# Substitutions in an antibody Fv against ribosomal protein bS20

Target, bacterial small ribosomal subunit protein bS20 (residues unprefixed): MPNTSSAKKALKQSQTKASRNRRFSALYKETLKAFQKSLASGATDGLEILAKLYSRIDTLVKKNILHINNGSRKKSRFAKMLKAVSVKS

Starting Fv (heavy chain H:, light chain L:, each numbered sequentially): VH: QVQLVQSGAEVKKPGSSVKVSCKASGYNFNKNYISWVRQAPGQGLEYLGIINLPLDATNYNEKFKGRVTITADKSTSTAYMELSSLRSEDTAVYYCARGRYSLEGGVILWDVWGQGTMVTVSS VL: DVVMTQSPLSLPVTLGQPASISCRSSQSLQDSKGNNYLYWFQQRPGQSPRRLIYKASNRASGVPDRFSGSGSGTDFTLKISRVEAEDVGVYYCMQNYKGPSTFGQGTKLEIK

Predicted starting complex, target first:
């Protein structure tokens, strides 16, 4: 059975990467839920959570979980959500 | 002038529902928030929930989740709060109040209050 | 939820004397820019509440300068330099840094 050792190594690496990618995606989703809840509730920490959300998106792009163009589009959409609720005094 | 005018007092039986209205005037209703609080006789203020009109999103105090529903009609600049499965402890004055979001200063809640609506729940 | 604790809950004051109300939060209300999202409301007998102080220390429009707010982080104070008869009522602190917004129990100010 040629390549059995090479196939086992590739499978283990794929499973480890998939587990790590799921963890980063879960952190992003958790941060997104917090952002949406902050804006819906009228809490004032929305801008601070947006900064964390940008960091989560950057991590997904860096790990090739998310394409850079999709990351930029997400950041732009979330910034527009915050701006849409904003009223100048 | 900025104003919030609420519907009149109501007397309800236990197990029924009440829907209180809050009509806004003098500002851009669609770009602001409406919050709801209540005050039982001789008691303090208790937050019920909020509607974010720019996002059409709501948030409720967990204590009342499942019994309170906050809605709005943008065409009439009117917000509504409905409380279901009424009990005697729901007897209170119900207030709406305006909130504003500013990137500079965050959300400025409660700058304009409605006059209050007395809801009495009695057997 | 952020718990807001006021003291005292009852505050009898002699007319013309100062009054001080404390409010403590279970979490910091201060953002990274140093803003404190703590508000004070006054509810006179039979009336809707009105906003006195926003962001810990800023008087709302039409509020007399005998009212002042101070504090940061988790500890806040409302002061009335000389209490007048019209100041009778219940005073509430409130936070909106973290959702949901939460109120203190209220402090009833009375003239003795």
């Amino acid at each position: 059975m040629p390549n059995t050792s090479s196939a086992k190594k590739a499978l283990k690496q794929s499973q480890t990467k998939a587990s790590r990618n799921r963890r980063f995606s879960a952190l992003y989703k958790e941060t997104l839920k917090a952002f949406q809840k902050s804006l819906a509730s009228g809490a004032t920490d929305g801008l601070e959570i947006l900064a964390k959300l940008y960091s989560r998106i950057d991590t997904l792009v860096k790990k090739n979980i998310l394409h850079i163009n999709n990351g930029s589009r997400k950041k732009s959409r979330f910034a527009k959500m915050l701006k849409a609720v904003s009223v100048k005094s | 002038q900025v104003q919030l005018v609420q519907s009149g007092a109501e007397v309800k039986k236990p197990g029924s529902s009440v829907k209180v209205s809050c009509k806004a005037s003098g500002y851009n209703f669609n770009k602001n928030y409406i919050s709801w609080v209540r005050q039982a006789p001789g008691q303090g203020l208790e937050y019920l929930g909020i509607i974010n009109l720019p996002l059409d999103a709501t948030n409720y105090n967990e204590k009342f989740k499942g019994r309170v529903t906050i809605t709005a009609d943008k065409s009439t600049s009117t917000a509504y709060m409905e409380l279901s499965s009424l009990r005697s402890e729901d007897t209170a004055v119900y207030y709406c109040a305006r909130g504003r979001y500013s990137l500079e200063g965050g959300v400025i809640l409660w700058d304009v209050w409605g006059q209050g609506t007395m809801v009495t729940v009695s057997s | 939820d952020v718990v807001m604790t006021q003291s005292p809950l009852s505050l009898p004051v002699t007319l013309g004397q100062p009054a001080s109300i404390s409010c403590r939060s279970s979490q910091s209300l201060q953002d990274s820019k140093g803003n404190n999202y703590l508000y004070w409301f006054q509810q006179r007998p039979g009336q809707s509440p009105r906003r006195l102080i926003y962001k810990a220390s800023n008087r709302a429009s039409g509020v007399p300068d005998r009212f002042s707010g101070s504090g940061s982080g988790t500890d806040f104070t409302l002061k009335i330099s000389r209490v007048e008869a019209e100041d009778v009522g219940v005073y509430y602190c409130m936070q909106n840094y973290k959702g949901p917004s939460t109120f203190g129990q209220g402090t009833k100010l009375e003239i003795k």

All structures and binding effects described here are computed, not measured.

## The heavy-chain loops

Q: Are H:K31I and H:N59L predicted to raise binding?

A: They aren't; binding is about flat. H:K31 only grazes V85 and V87, while H:N59 rests against A40 and S41. The mutant has no reliable pose to show what the two hydrophobic replacements do. The starting Fv remains the parent sequence, meaning the best so far, on which each mutant is built and against which it is judged.

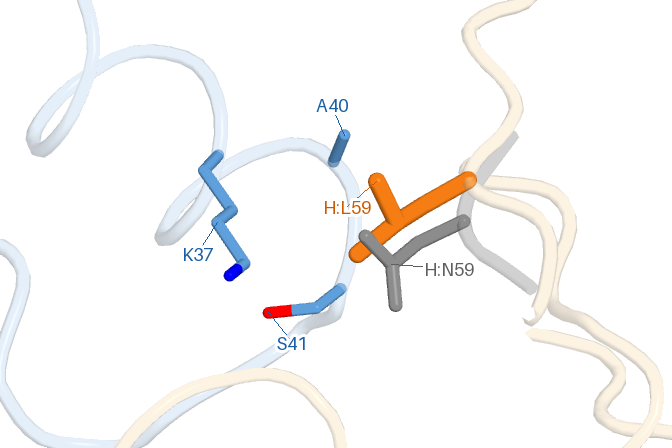
H:N59L near K37, A40 and S41, with the old side chain gray, the new one orange and target residues blue. Only one of the repeated predictions is pictured each time, with dashes for its possible hydrogen bonds; the text follows the consensus of the predictions, so the two can differ.

Q: Is complex formation favoured or disfavoured by H:N59I with H:R100T?

A: Neither; predicted formation is essentially unaffected. Isoleucine replaces the amide beside A40 and S41, and threonine removes a positive charge that only skims V87 and S89. The mutant's own contacts are uncertain, and neither substitution is kept.

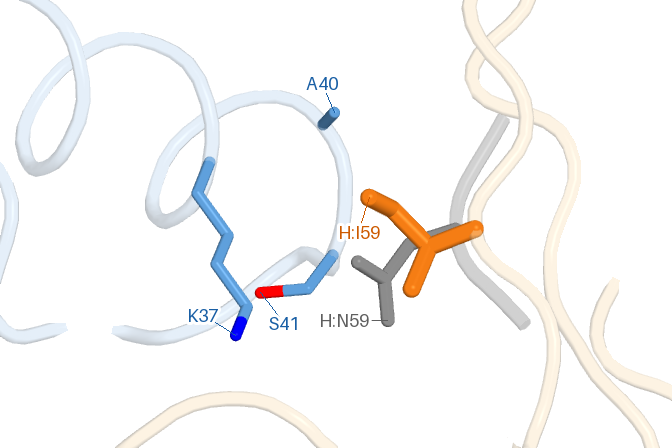
H:N59I beside target residues K37, A40 and S41.

Q: Is H:G105R an upgrade?

A: No, more of a predicted sidegrade, and it is dropped. The glycine has no lasting target contact, and arginine just brushes S89. Elsewhere, H:R100 and H:I108 gain packing, while H:N59 leaves A40 and L:Y97 loses its backbone hydrogen bond with T44. These shifts may cancel.

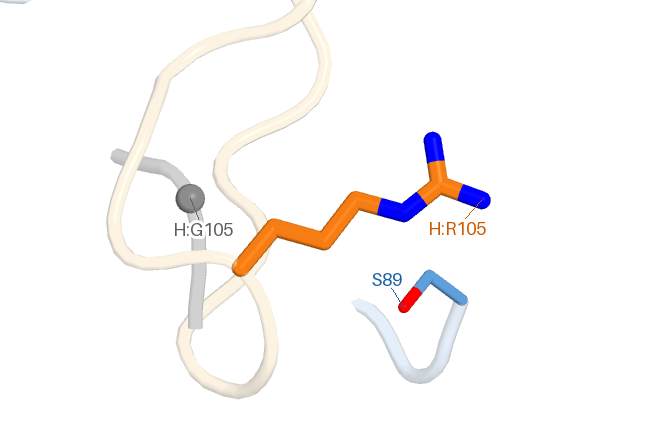
H:G105R with target residue S89.

Q: Do H:Y33T and L:G99Y raise predicted binding?

A: They don't; they lower it and are discarded. H:Y33 hydrogen-bonds to the L39 backbone and lies against G42, while L:G99 sits at the edge of S41 and A43. Threonine may be too short or the new tyrosine too bulky, but no dependable pose tells these apart.

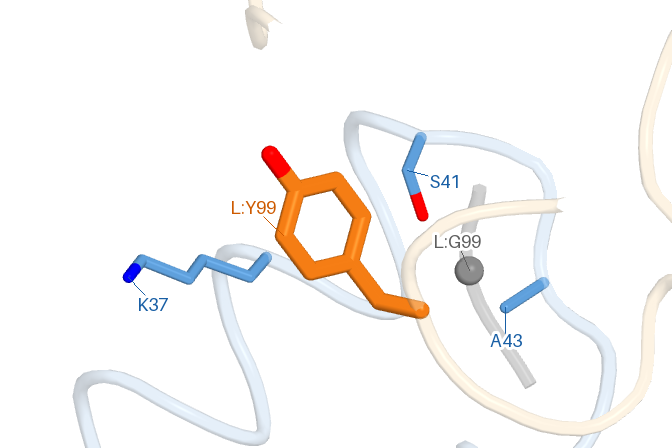
L:G99Y near target residues K37, S41 and A43.

Q: Do H:N52D and H:Y101F favour or disfavour the complex?

A: They are predicted to disfavour it, so the parent sequence stands. H:N52 hydrogen-bonds to the L39 backbone and touches A40; H:Y101 lies on L82 and V85. Aspartate cannot donate a side-chain hydrogen bond as asparagine can, which may matter, though the mutant's pose is unresolved and the tyrosine hydroxyl is lost too.

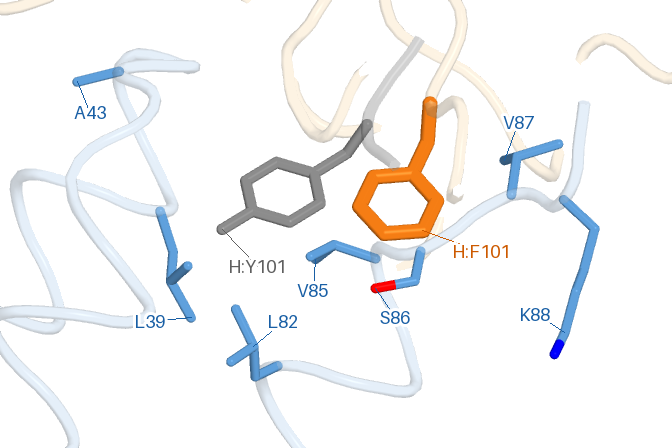
H:Y101F laid onto the earlier design's pose, with target residues including L82, V85 and V87.

Q: Is H:N59T alone an upgrade?

A: No, a computed sidegrade that is not retained. Whether threonine keeps asparagine's contact with A40 and S41 is unclear. Leucine, isoleucine and threonine all appear here in roughly neutral mutants, suggesting a tolerant position, although none yields a trustworthy structure.

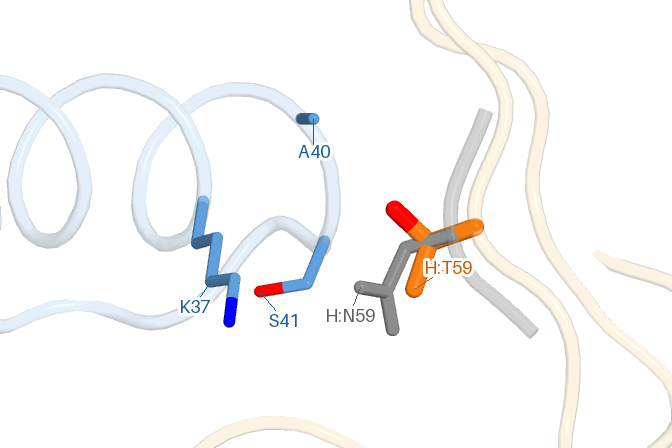
H:N59T beside target residues K37, A40 and S41.

## CDR-H3 and the target's C-terminal tail

Q: Are H:Y101F and H:G106N expected to raise binding?

A: They are, and this mutant becomes the parent sequence. Phenylalanine keeps the V85 contact and the backbone hydrogen bond with V87, but trades L82 for T44. H:G106 grazes T44, whereas H:N106 finds no stable partner. These contacts do not readily explain the gain.

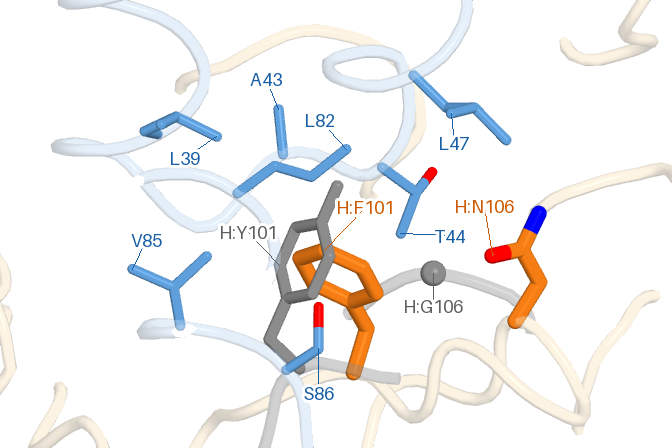
H:Y101F and H:G106N with target residues including T44, L47, L82 and V85.

Q: Is complex formation favoured or disfavoured by H:F101Y with H:S102I?

A: Strongly favoured in the prediction, and both carry forward alongside H:N106. The restored tyrosine leaves T44 and covers L82, V85 and S86. Isoleucine gives up serine's hydrogen bond to the V87 backbone and lies against V87 and S89. H:N106 now hydrogen-bonds to the T44 backbone and touches L47. More nonpolar contact along the tail may help seat the whole loop, though neither substitution is tested alone.

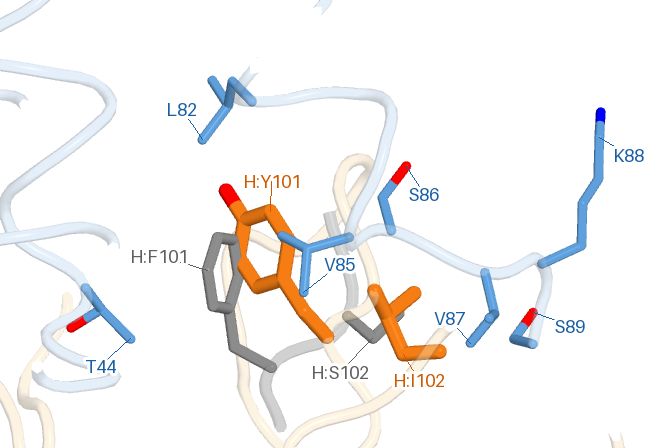
H:F101Y and H:S102I with target residues including L82, V85, V87 and S89.

Q: Is H:Y101R with H:V107I an upgrade?

A: No, it is modelled as a sidegrade and left behind. Arginine retains L82, V85 and the backbone bond with V87, loses S86, and adds a hydrogen bond to the A43 backbone. Its long aliphatic stem may stand in for the ring. H:I107 skims T44 just as valine does, while H:N59 slips off A40 and H:I102 off V87.

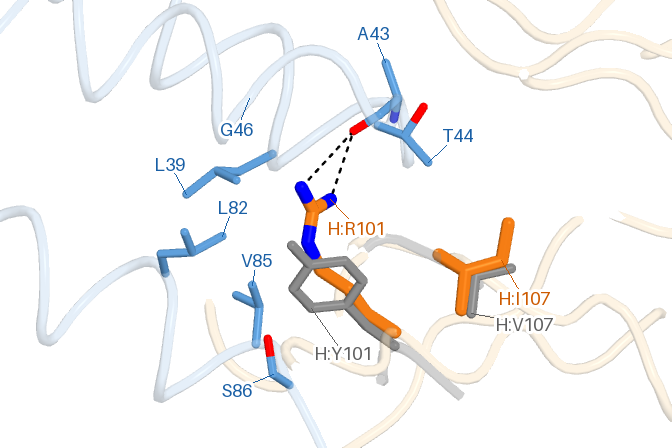
H:Y101R and H:V107I with target residues including A43, T44, L82 and V85.

## Around the target's G42–T44 loop

Q: Do H:I50L and L:N96Q raise predicted binding?

A: They don't; they lower it sharply and are rejected. H:I50 rests on S41. L:N96 hydrogen-bonds to the G42 backbone and holds T44 through its own backbone. Glutamine's extra methylene could upset this close fit, but the mutant cannot be placed with confidence.

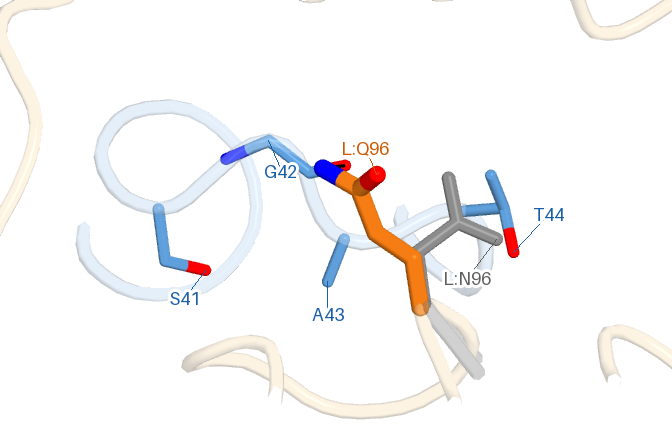
L:N96Q beside target residues S41, G42, A43 and T44.

Q: Does H:I50L paired with L:Y37Q favour or disfavour the complex?

A: Neither, by prediction, so the parent sequence is unchanged. Leucine meets S41 as isoleucine does, and glutamine keeps tyrosine's T44 contact while adding a hydrogen bond. Nearby packing shifts, and H:Y33 loses its bond to L39. Since H:I50L is tolerated here, L:N96Q is the likelier cause of the previous drop.

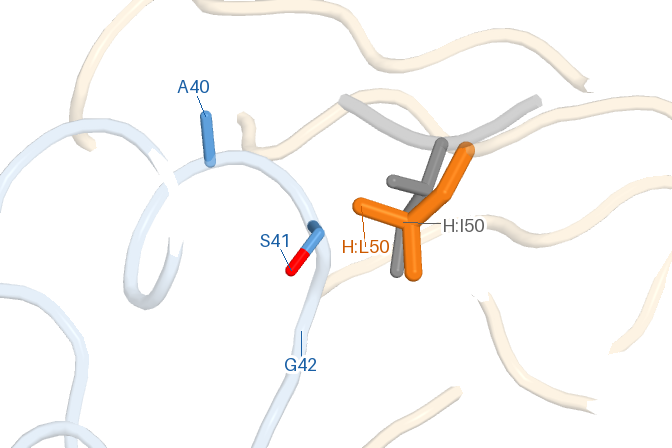
H:I50L beside target residues A40, S41 and G42.

Q: Is H:L55D with H:I108Y an upgrade?

A: No, a large predicted downgrade, and neither is kept. H:L55 lies against L39, and H:I108 against G42 and T44. A charge beside hydrophobic L39 could be costly, as could a bulky ring against the loop. Without a reliable pose, both remain inferences.

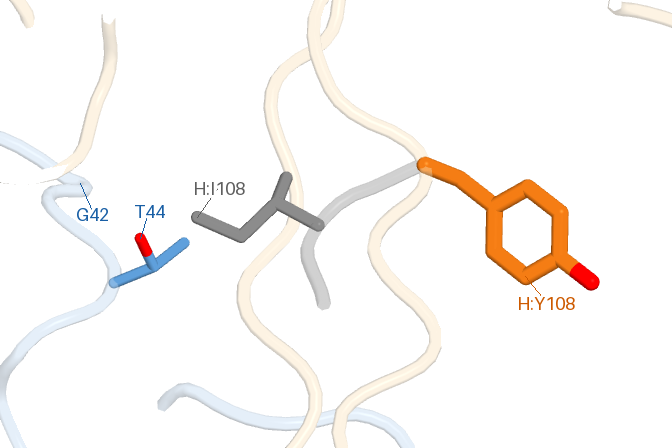
H:I108Y with target residues G42 and T44.

## Heavy-chain contacts across both target segments

Q: Are H:T58Q and H:Y101N predicted to raise binding?

A: They aren't; they lower it greatly and are set aside. Either residue at H:58 only brushes A40. H:N101 keeps V85 but loses L82, S86 and the backbone bond with V87. H:R100 and H:N106 also lose hydrogen bonds to the K88 and T44 backbones, and H:I102 leaves S89. The small polar residue probably supports CDR-H3 poorly, though its effect is not isolated.

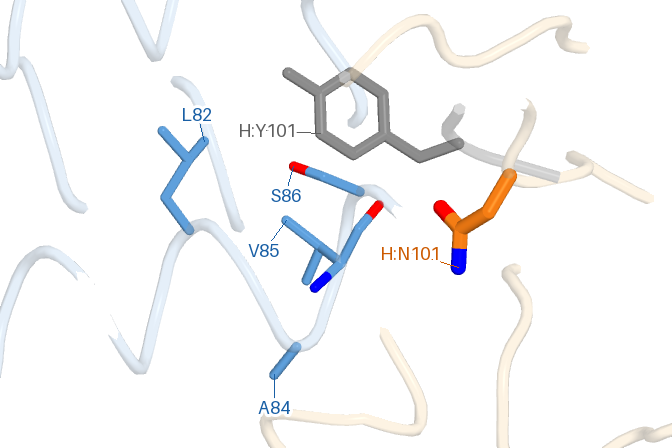
H:Y101N with target residues L82, A84, V85 and S86.

Q: Is complex formation favoured or disfavoured by H:Y33F with H:T58G?

A: Heavily disfavoured in the model, so neither carries forward. Phenylalanine still covers G42 but has no hydroxyl for the L39 backbone. Glycine grazes A40 as threonine does, yet its neighbours H:A57 and H:N59 lose that residue. The L39 bond also disappears in the neutral H:I50L/L:Y37Q mutant, so a loosened CDR-H2 may share the blame.

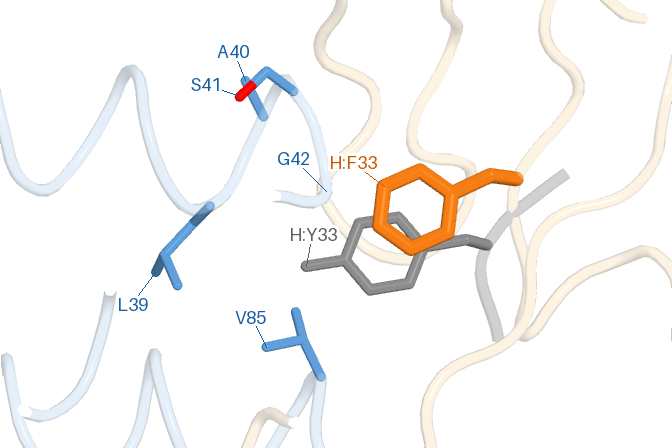
H:Y33F with target residues including L39, G42 and V85.

Q: Is H:N106D an upgrade?

A: No, a steep predicted downgrade, so asparagine stays. It hydrogen-bonds to the T44 backbone and touches L47, whereas aspartate holds no steady contact. H:Y33 and H:R100 lose hydrogen bonds too, although H:L103 gains one with V87. The two side chains are similar in shape, which points to the lost donor or the added negative charge.

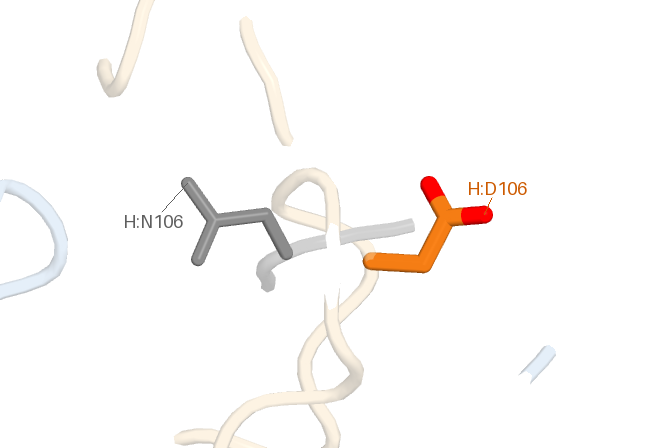
H:N106D with the old binder laid onto the new pose and no target residue close enough to draw.

## CDR-L3 and the acidic D45–E48 patch

Q: Do H:Y101L and L:Y97R raise computed binding?

A: They don't; they lower it and are dropped. Arginine keeps D45, replaces tyrosine's hydrogen bond to E48 with a salt bridge, and adds bonds to T44. Leucine at H:101, however, retains only V85, and H:R100, H:I102 and H:N106 lose the same contacts as with H:Y101N. Those losses may outweigh any benefit from the charge pairing.

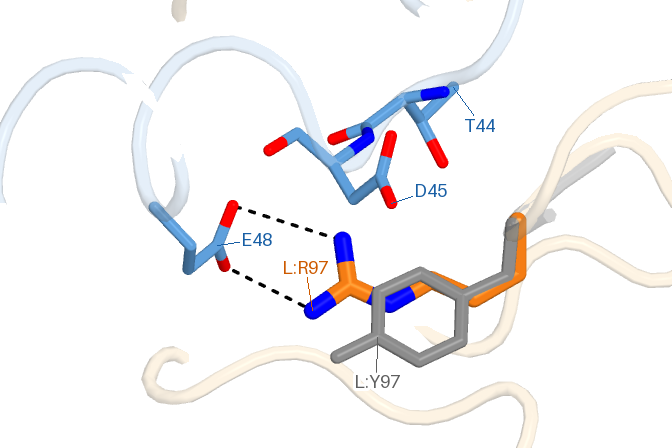
L:Y97R with target residues T44, D45 and E48.

Q: Do H:L55F and L:Y97V favour or disfavour the complex?

A: They are expected to disfavour it, and the parent sequence stands. Phenylalanine exchanges leucine's L39 contact for M81, A84 and V85. Valine loses tyrosine's hydrogen bonds with D45 and E48 and merely skims A43 to D45, while H:I108 leaves G42 and T44. The lost light-chain contacts are a plausible cause, but the two effects are not separated.

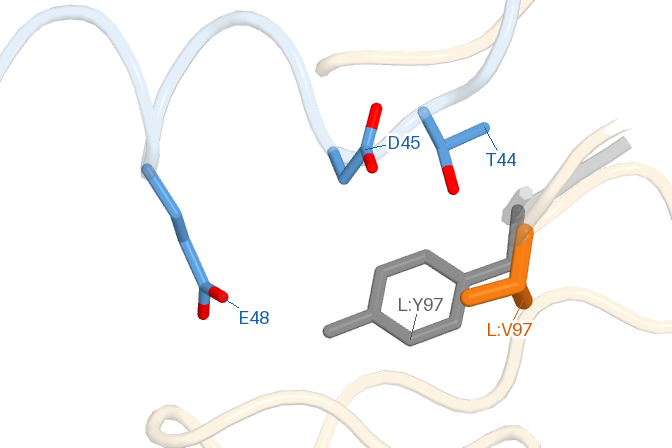
L:Y97V with target residues T44, D45 and E48.

## The tip of CDR-H3

Q: Is H:G105Q an upgrade?

A: Yes, a predicted upgrade, and it is kept. Glycine makes no persistent contact, and glutamine only just reaches S89. Arginine does the same in an earlier parent sequence without benefit, so the contacts leave this gain unexplained.

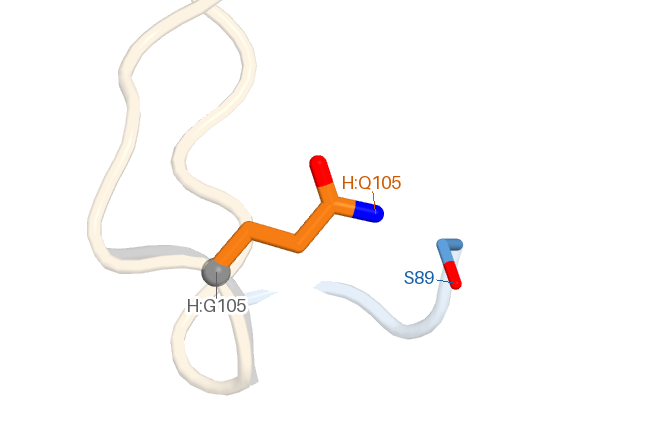
H:G105Q with target residue S89.

## The whole interface

The best design overall carries H:S102I, H:G105Q and H:G106N. Its interface is confidently modelled, and its predicted binding is far better than that of the starting Fv.

Final sequence: VH: QVQLVQSGAEVKKPGSSVKVSCKASGYNFNKNYISWVRQAPGQGLEYLGIINLPLDATNYNEKFKGRVTITADKSTSTAYMELSSLRSEDTAVYYCARGRYILEQNVILWDVWGQGTMVTVSS VL: DVVMTQSPLSLPVTLGQPASISCRSSQSLQDSKGNNYLYWFQQRPGQSPRRLIYKASNRASGVPDRFSGSGSGTDFTLKISRVEAEDVGVYYCMQNYKGPSTFGQGTKLEIK

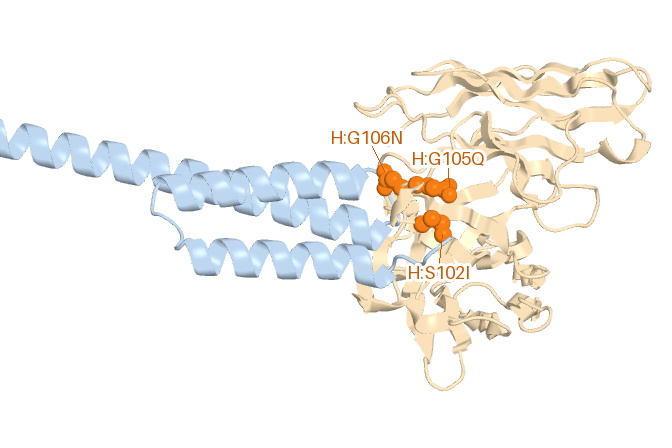
The final complex, with the target pale blue, the binder pale orange and the side chains of H:S102I, H:G105Q and H:G106N as orange spheres.

Along the target's L82–S89 stretch, the predictions favour a large side chain at H:101 that preserves the backbone pairing with V87. Tyrosine serves well, phenylalanine and arginine appear workable, and mutants carrying leucine or asparagine fare worse. Beside it, the best design has hydrophobic isoleucine at H:102 and glutamine at H:105.

Along L39–E48, they favour a neutral amide at H:106 for the T44 backbone. They also support keeping H:Y33 and H:N52 as hydrogen-bond partners for L39, the short amide of L:N96 beside the loop, and aliphatic side chains at H:55 and H:108. L:Y97 meets the acidic patch, together with the untested L:K98, which forms a salt bridge with D45. H:59 seems tolerant but shows no gain.

The clearest predicted liability is aspartate at H:106. Aspartate at H:52 or H:55, small residues at H:33 or L:97, glycine at H:58, and extra bulk at L:96, L:99 or H:108 also look best avoided, though that evidence comes only from paired substitutions.